Scientist: The starting design is a 70-residue minibinder with this sequence: SVRAIKRFLARVIKKAAPAGKKEAIRIILRGLRTLRRTLKAVQGHPRQKKAALNSIRVLKIMLQAKQNQQ

Its target is the UPF0235 protein HXX25_12415 from Alphaproteobacteria: MPALKPAGFSISVRLTPNARRDSLDGWETDADGQDVLRAHVRAVPEKGKANAALVKLLAKRMGIGKTRLTLTRGQTSRIKTIAIACEAGEAGALAAKLTEADT

In silico complex, binder last:
Amino acid sequence: MPALKPAGFSISVRLTPNARRDSLDGWETDADGQDVLRAHVRAVPEKGKANAALVKLLAKRMGIGKTRLTLTRGQTSRIKTIAIACEAGEAGALAAKLTEADT
Amino acid sequence: SVRAIKRFLARVIKKAAPAGKKEAIRIILRGLRTLRRTLKAVQGHPRQKKAALNSIRVLKIMLQAKQNQQ
């Protein structure tokens, strides 16, 4: 019996710690064509504090619990991969909330 | 233009329609990659271009979620 894949989607985030405020600052596309969401958090980078702040910020923006978000790559990197657990029917609404710019 | 984008998407959907769900999603994702490349090459219209790129991103995420649902 094959393992079931977690439902949902993943995003890439460029995280800047030690920022003046917590913010989501729009999307960029890297050289490989990957969409990357820019994020700033006040938290320091040490001991996973910036990672935790990022998860909290994304969860708040999408209006969902933090337990539905998992940092799957980039524990020590500026580029993070965040998996967001959801049913396929709600993915569009969640993605739209992330696309609305803080600018 | 919006009409050109709509015609392109209609062609991609038509190509995907006879395929199974998994193959249809692949065809549509390939079409979206081409559309994004084309939009990035267009000069001018920054607000319309940004809105179109954002819509492509949302569609890509929706399709990814359908793939993962199995």

How does the design sit?

Colleague: Structures and binding effects alike are computed, not measured, and could be mistaken. Helix 3 supplies most of the interface. Its Val58, Ile61, Met62 and Ala65 cover a largely nonpolar target patch formed by Gly8, Phe9, Ala88, Gly92 and Ala95. Binder Gln64 and Asn68 hydrogen-bond to the target backbone at Ser10 and Gly8, respectively. Binder Arg57 and Lys60, along with Arg36 from helix 2, form salt bridges with target Asp35.

Scientist: Does changing the binder's asparagine 54 to aspartate and glutamine 69 to tyrosine strengthen or weaken the complex?

Colleague: It is predicted to weaken it, so the starting design remains the incumbent, our best so far. Position 54 meets target Thr99 either way. In the binder's tail, Gln69 only grazes target Ala88, whereas tyrosine lies against Ala7, Glu87 and Ala88. That broader contact brings no net benefit, though either replacement could be responsible.

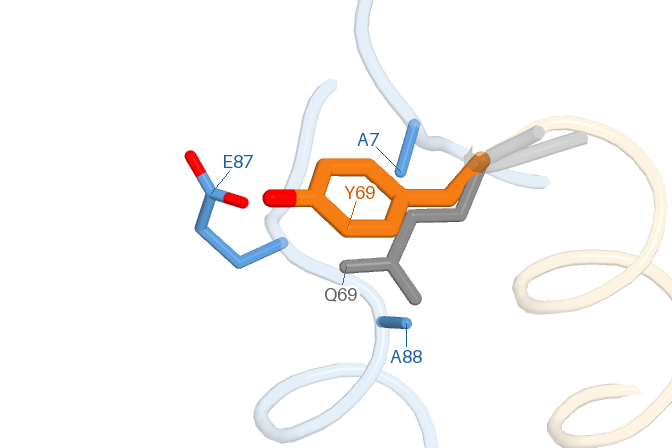
Glutamine 69 to tyrosine, with the old side chain gray, the new one orange, and target Ala7, Glu87 and Ala88 blue. The close-ups each come from a single predicted structure, whose polar contacts are dashed; the text counts only contacts that most of the models share.

Scientist: How would you categorise lysine 40 to arginine with arginine 57 to glutamate?

Colleague: Affinity-neutral in the prediction, so neither is kept. Glu57 still touches target Trp27 and Asp35, but like charges now replace the salt bridge. On helix 2, Arg40 gains a bridge to Asp35 and a hydrogen bond to target Thr29, which lysine only brushes. The effects may offset each other.

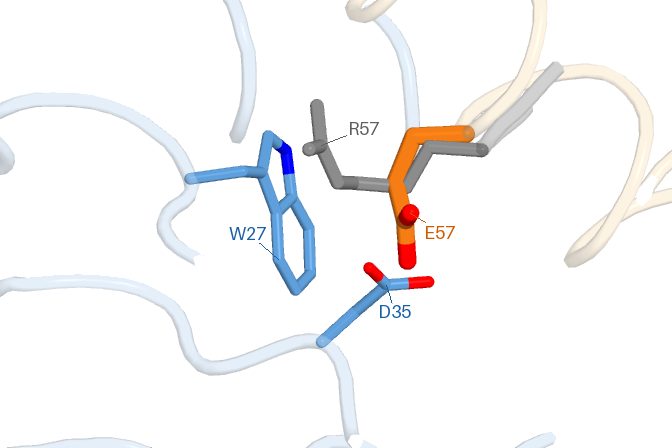
Arginine 57 to glutamate, beside target Trp27 and Asp35.

Scientist: Does the variant with arginine 57 to lysine and glutamine 64 to glutamate enhance binding?

Colleague: No, it reduces predicted binding. In the incumbent, Arg57 meets target Trp27 and Asp35, and Gln64 meets target Phe9 and Ser10. The variant cannot be placed reliably, so its contacts offer no explanation.

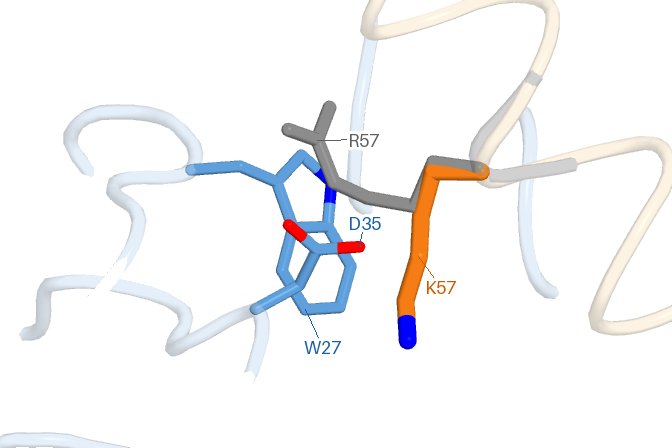
Arginine 57 to lysine, with target Trp27 and Asp35.

Scientist: What affinity change is expected for arginine 36 to methionine with valine 58 to isoleucine?

Colleague: A predicted increase, and this variant becomes the incumbent. Met36 gives up the salt bridge to target Asp35 and the hydrogen bond to Gly33, resting against Thr29 and Asp35 instead. Position 58 shifts from target Gly92 and Ala95 to Ala95 and Ala96, where a larger hydrophobic group may suit the alanine methyls. Helix 2 also gains contacts, including a hydrogen bond from Lys40 to the backbone of target Thr29. Neither replacement can take sole credit.

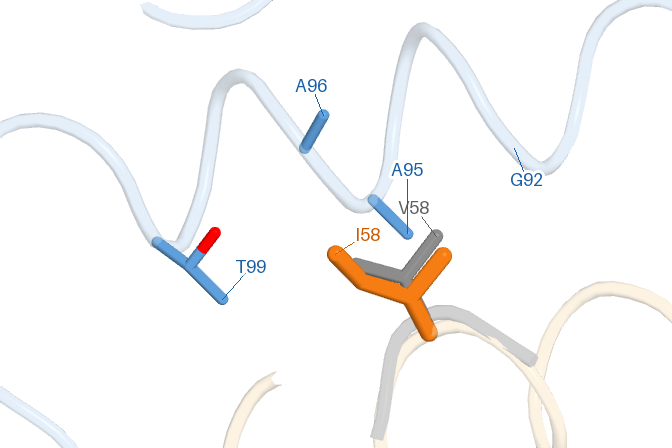
Valine 58 to isoleucine, with target Gly92, Ala95, Ala96 and Thr99.

Scientist: Is binding impaired by arginine 33 to serine with isoleucine 61 to leucine?

Colleague: No, it is predicted to be preserved, and the incumbent stays. Ser33 only skims target Gly33 and Gln34, which arginine leans on. Leu61 keeps target Phe9 and Ala95 and exchanges Ala91 for Ile11, suggesting that this patch accepts different aliphatic shapes. Binder Lys60 loses its bridge to target Asp35 without evident net cost.

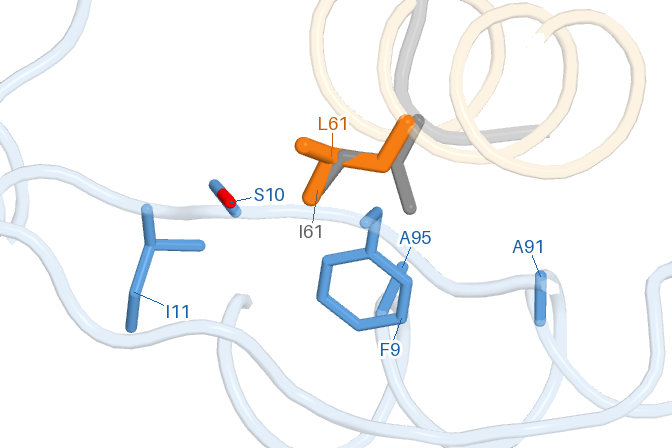
Isoleucine 61 to leucine, among target Phe9, Ile11, Ala91 and Ala95.

Scientist: Do asparagine 54 to leucine and methionine 62 to leucine strengthen or weaken the complex?

Colleague: Neither, as modelled, so they are not carried forward. Leu54 keeps the contact with target Thr99, while Leu62 scarcely reaches target Gly92, where methionine rests. Neither original side chain appears essential.

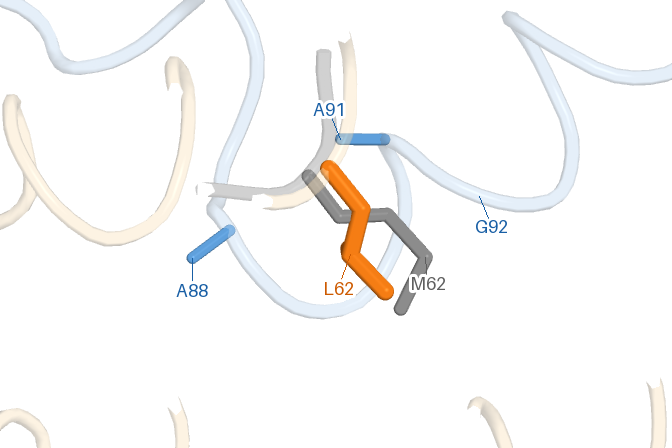
Methionine 62 to leucine, with target Ala88, Ala91 and Gly92.

Scientist: Categorise arginine 37 to glutamate with alanine 65 to histidine.

Colleague: Strongly affinity-reducing, by prediction. The incumbent sets Arg37 against target Asp32 and Ala65 against target Gly8 and Ala88, while the variant has no dependable placement. Glutamate might repel the aspartate, and histidine might crowd a space suited to a methyl group.

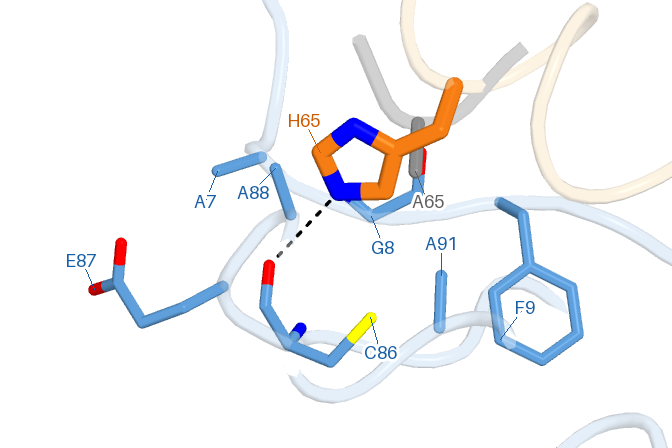
Alanine 65 to histidine, with target residues including Gly8, Phe9 and Ala88.

Scientist: Does arginine 37 to lysine with isoleucine 58 to leucine enhance binding?

Colleague: No, computed binding is about the same, and the incumbent stands. Lys37 retains both the positive charge and the contact with target Asp32. Leu58 keeps target Ala95 and trades Ala96 for Gly92. Conserving the chemistry probably explains the tolerance.

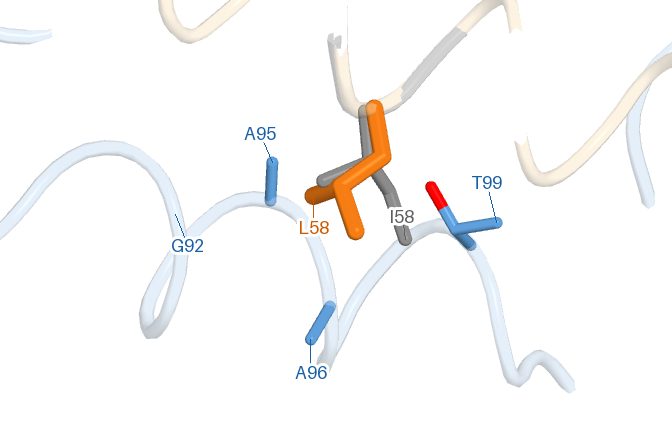
Isoleucine 58 to leucine, with target Gly92, Ala95, Ala96 and Thr99.

Scientist: What is the expected affinity change for glutamine 64 to threonine with alanine 65 to isoleucine?

Colleague: A large predicted decrease, with no trustworthy bound arrangement. Threonine may be too short for glutamine's hydrogen bond to target Ser10, and isoleucine too bulky for alanine's place by target Gly8 and Ala88. Both also branch near the backbone, which can destabilise a helix.

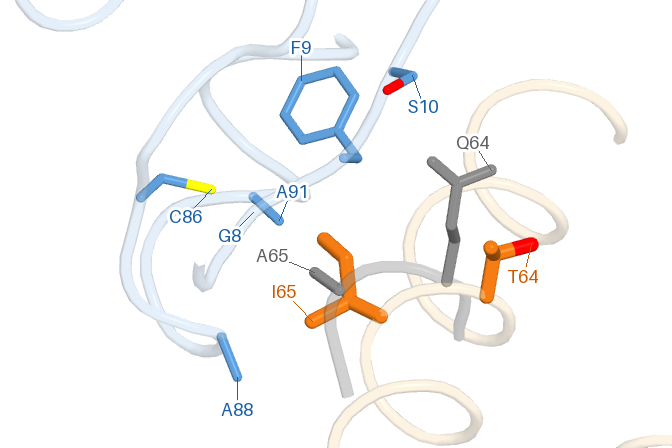
Alanine 65 to isoleucine and glutamine 64 to threonine, near target Gly8, Phe9, Ser10 and Ala88.

Scientist: Is binding impaired by asparagine 54 to arginine with alanine 65 to leucine?

Colleague: Yes, it is predicted to be impaired. Arg54 keeps target Thr99 and adds hydrogen bonds to it and Ala96, while Leu65 touches target Gly8 and Ala88 as alanine does. However, binder Arg33 and Met36 lose contacts. Accommodating leucine may shift the binder enough to outweigh the new bonds.

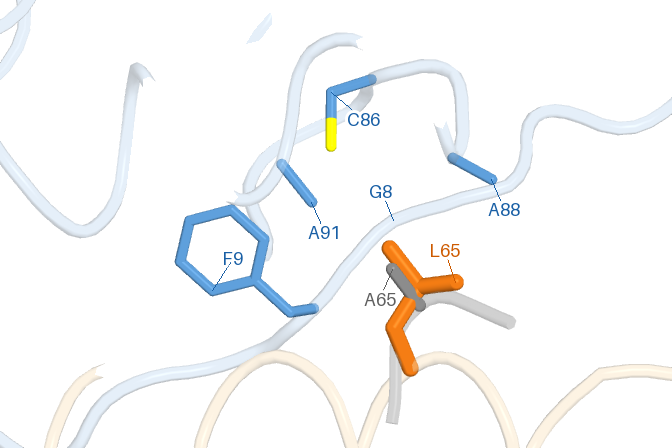
Alanine 65 to leucine, with target Gly8, Phe9, Cys86, Ala88 and Ala91.

Scientist: Do lysine 40 to threonine and glutamine 64 to leucine strengthen or weaken the complex?

Colleague: They are predicted to do neither, leaving the incumbent in place. Thr40 still touches target Thr29, but loses the hydrogen bond there and the Asp30 contact. Leu64 gives up target Phe9 and Ser10 and just brushes Gly8. Both hydrogen bonds therefore look dispensable, so losing the one to Ser10 hardly explains the earlier Thr64 result.

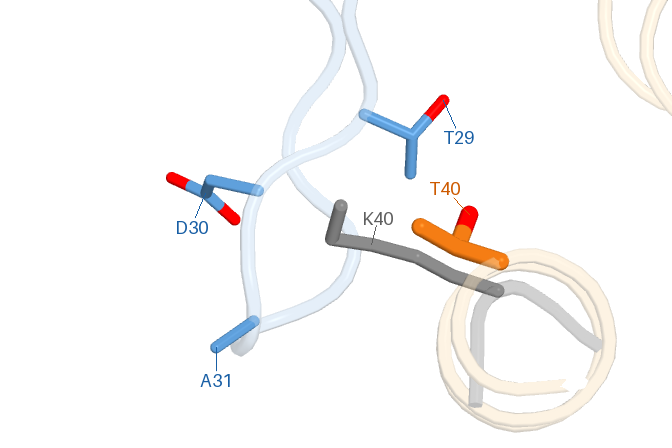
Lysine 40 to threonine, beside target Thr29, Asp30 and Ala31.

Scientist: Does the variant with isoleucine 61 to glutamine and lysine 66 to leucine enhance binding?

Colleague: No, predicted binding falls sharply, and the binder's position becomes uncertain. Ile61 nestles among target Phe9, Ala91 and Ala95, whereas Lys66 hardly reaches target Ala88. Putting a polar amide in that hydrophobic patch seems the likelier cause, though the pair does not isolate it.

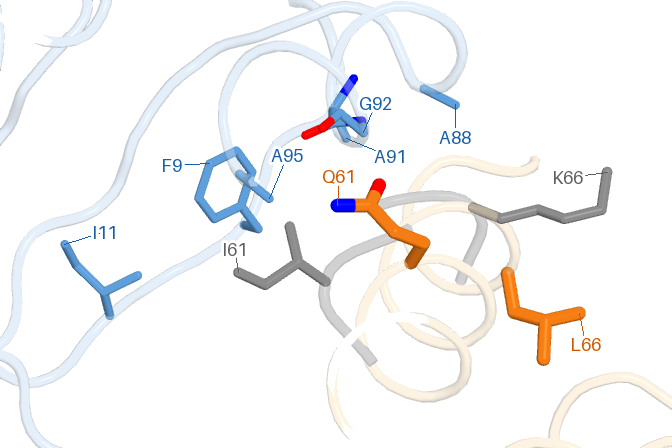
Isoleucine 61 to glutamine and lysine 66 to leucine, laid onto the incumbent's pose near target Phe9, Ala88, Ala91 and Ala95.

Scientist: What affinity change is expected for alanine 65 to phenylalanine with asparagine 68 to valine?

Colleague: A computed decrease. Phe65 extends beyond target Gly8 and Ala88 to Ala7, Cys86, Glu87 and Ala91. Val68 touches target Leu4 and Ala7, but cannot make asparagine's hydrogen bond to Gly8. New backbone hydrogen bonds form nearby while helix 2 loses contacts, suggesting that the binder resettles less favorably.

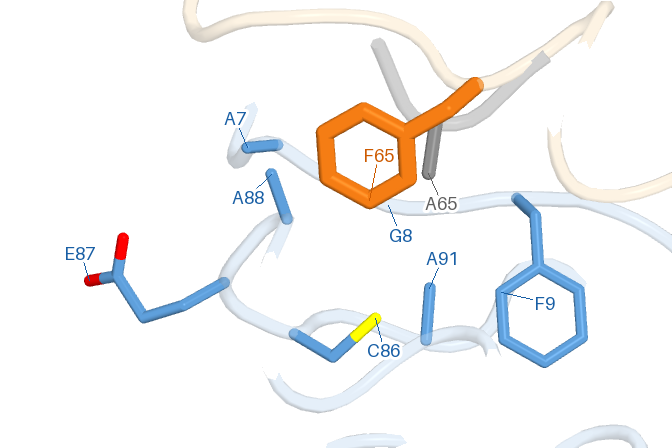
Alanine 65 to phenylalanine, among target Ala7, Gly8, Cys86, Glu87, Ala88 and Ala91.

Scientist: Is binding impaired by lysine 40 to histidine with glutamine 69 to tryptophan?

Colleague: Yes, according to the prediction. His40 retains the hydrogen bond to target Thr29 but loses Asp30. Trp69 covers target Ala7, Glu87 and Ala88, an area glutamine only skims. The contacts don't settle the cause, although this echoes the variant with tyrosine at 69.

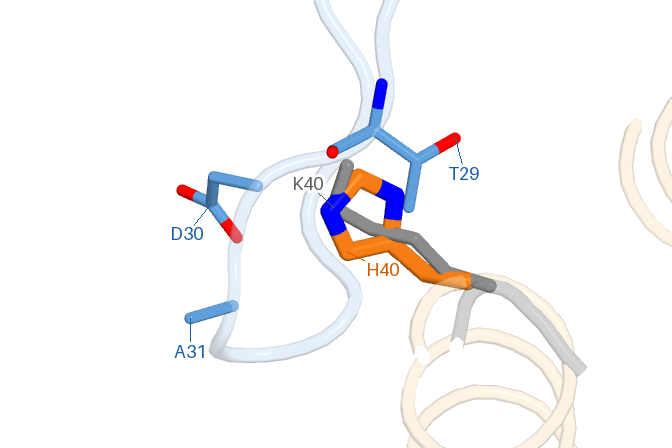
Lysine 40 to histidine, beside target Thr29, Asp30 and Ala31.

Scientist: Do glutamine 64 to arginine and alanine 65 to phenylalanine strengthen or weaken the complex?

Colleague: They weaken it, as modelled. Arg64 loses target Phe9 and Ser10 and finds no lasting partner. Phe65 again spreads well beyond alanine's footprint, while binder Arg33 and Met36 lose contacts. The recurring pattern suggests that bulk at 65 is costly.

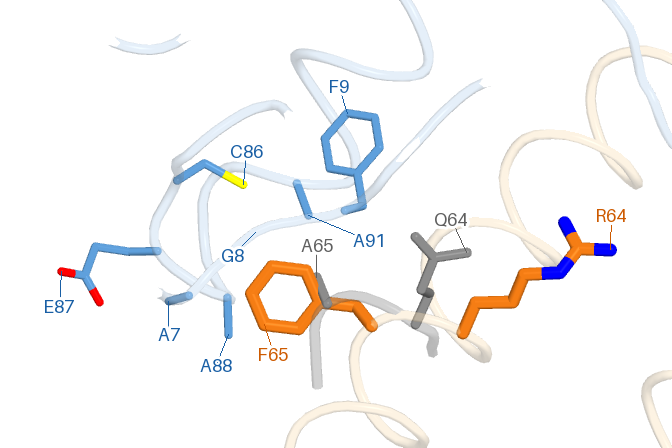
Alanine 65 to phenylalanine and glutamine 64 to arginine, near target Gly8, Phe9, Cys86 and Ala88.

Scientist: Categorise isoleucine 61 to valine with glutamine 64 to valine.

Colleague: Affinity-neutral by computation, so the incumbent is unchanged. Val61 keeps target Phe9, Ala91 and Ala95, and Val64 keeps target Phe9 without the Ser10 hydrogen bond. Branching at 64 thus seems tolerable, which points toward Ile65 as the problem in the earlier pairing with Thr64.

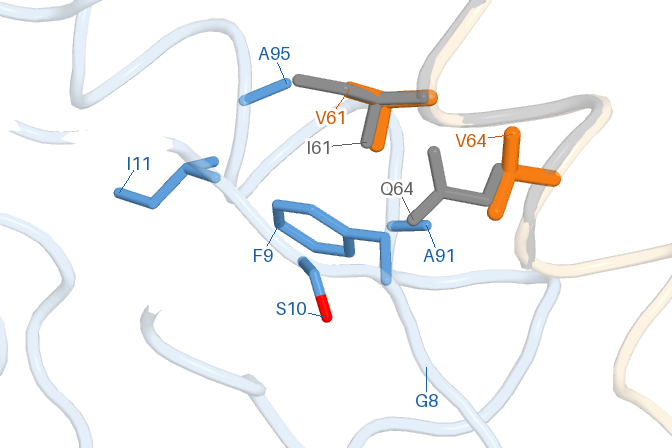
Isoleucine 61 to valine and glutamine 64 to valine, with target Phe9, Ser10, Ala91 and Ala95.

Scientist: Does leucine 29 to lysine with lysine 50 to threonine enhance binding?

Colleague: Yes, it greatly enhances predicted binding, and becomes the incumbent. Binder position 29, on helix 2, has no persistent target contact before or after. Thr50, on helix 3, has none either, giving up lysine's hydrogen bond to the backbone of target Asp102. Elsewhere, binder Ala17, Ile61 and Lys66 gain contacts with target Gly89, Trp27 and Ala88, respectively, while binder Arg33 and Met36 lose some. The helices may settle differently, but the contacts don't explain so large a gain.

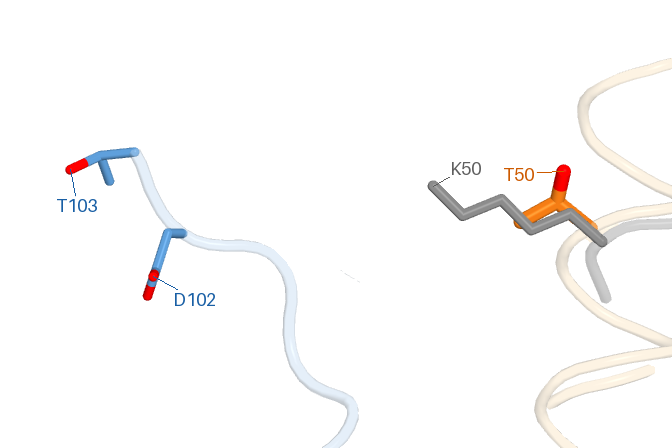
Lysine 50 to threonine, with target Asp102 and Thr103.

Scientist: Which design is best overall?

Colleague: The one carrying leucine 29 to lysine, arginine 36 to methionine, lysine 50 to threonine and valine 58 to isoleucine. It has a confidently modelled interface and is predicted to bind far better than the start: SVRAIKRFLARVIKKAAPAGKKEAIRIIKRGLRTLMRTLKAVQGHPRQKTAALNSIRILKIMLQAKQNQQ

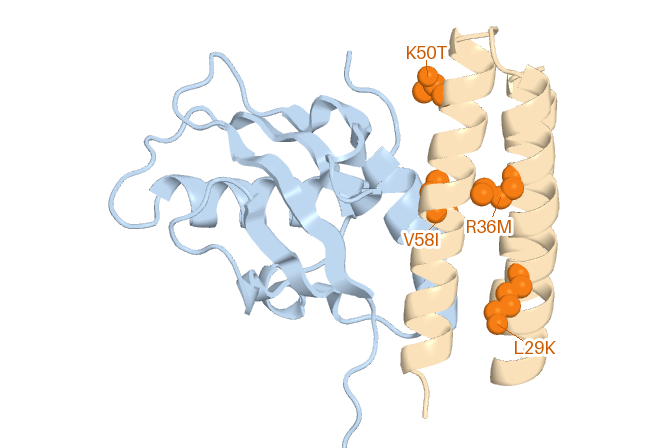
The whole final complex, with the target pale blue, the binder pale orange, and side chains that differ from the start as orange spheres.

Scientist: What does this target want from a binder?

Colleague: The predictions favor a helix presenting aliphatic side chains to target Phe9, Trp27 and the alanine-rich helix. Binder position 58 takes isoleucine or leucine, and 61 takes isoleucine, leucine or valine. Alanine is favored at 65, since every variant with something larger fares worse, though always alongside another replacement.

Around that core, binder Arg57 pairs with target Asp35, and binder Gln64 and Asn68 hydrogen-bond to the target backbone, although 57 and 64 tolerate some alternatives. Lys29 with Thr50 is favored as a pair in the binder, despite lacking lasting target contact, and Met36 with Ile58 is the other favored pair.

The predictions argue against bulk at 65 and, more tentatively, a polar residue at 61, large aromatics at 69 and a negative charge at 37 facing target Asp32. Extra contacts alone do not reliably improve predicted binding.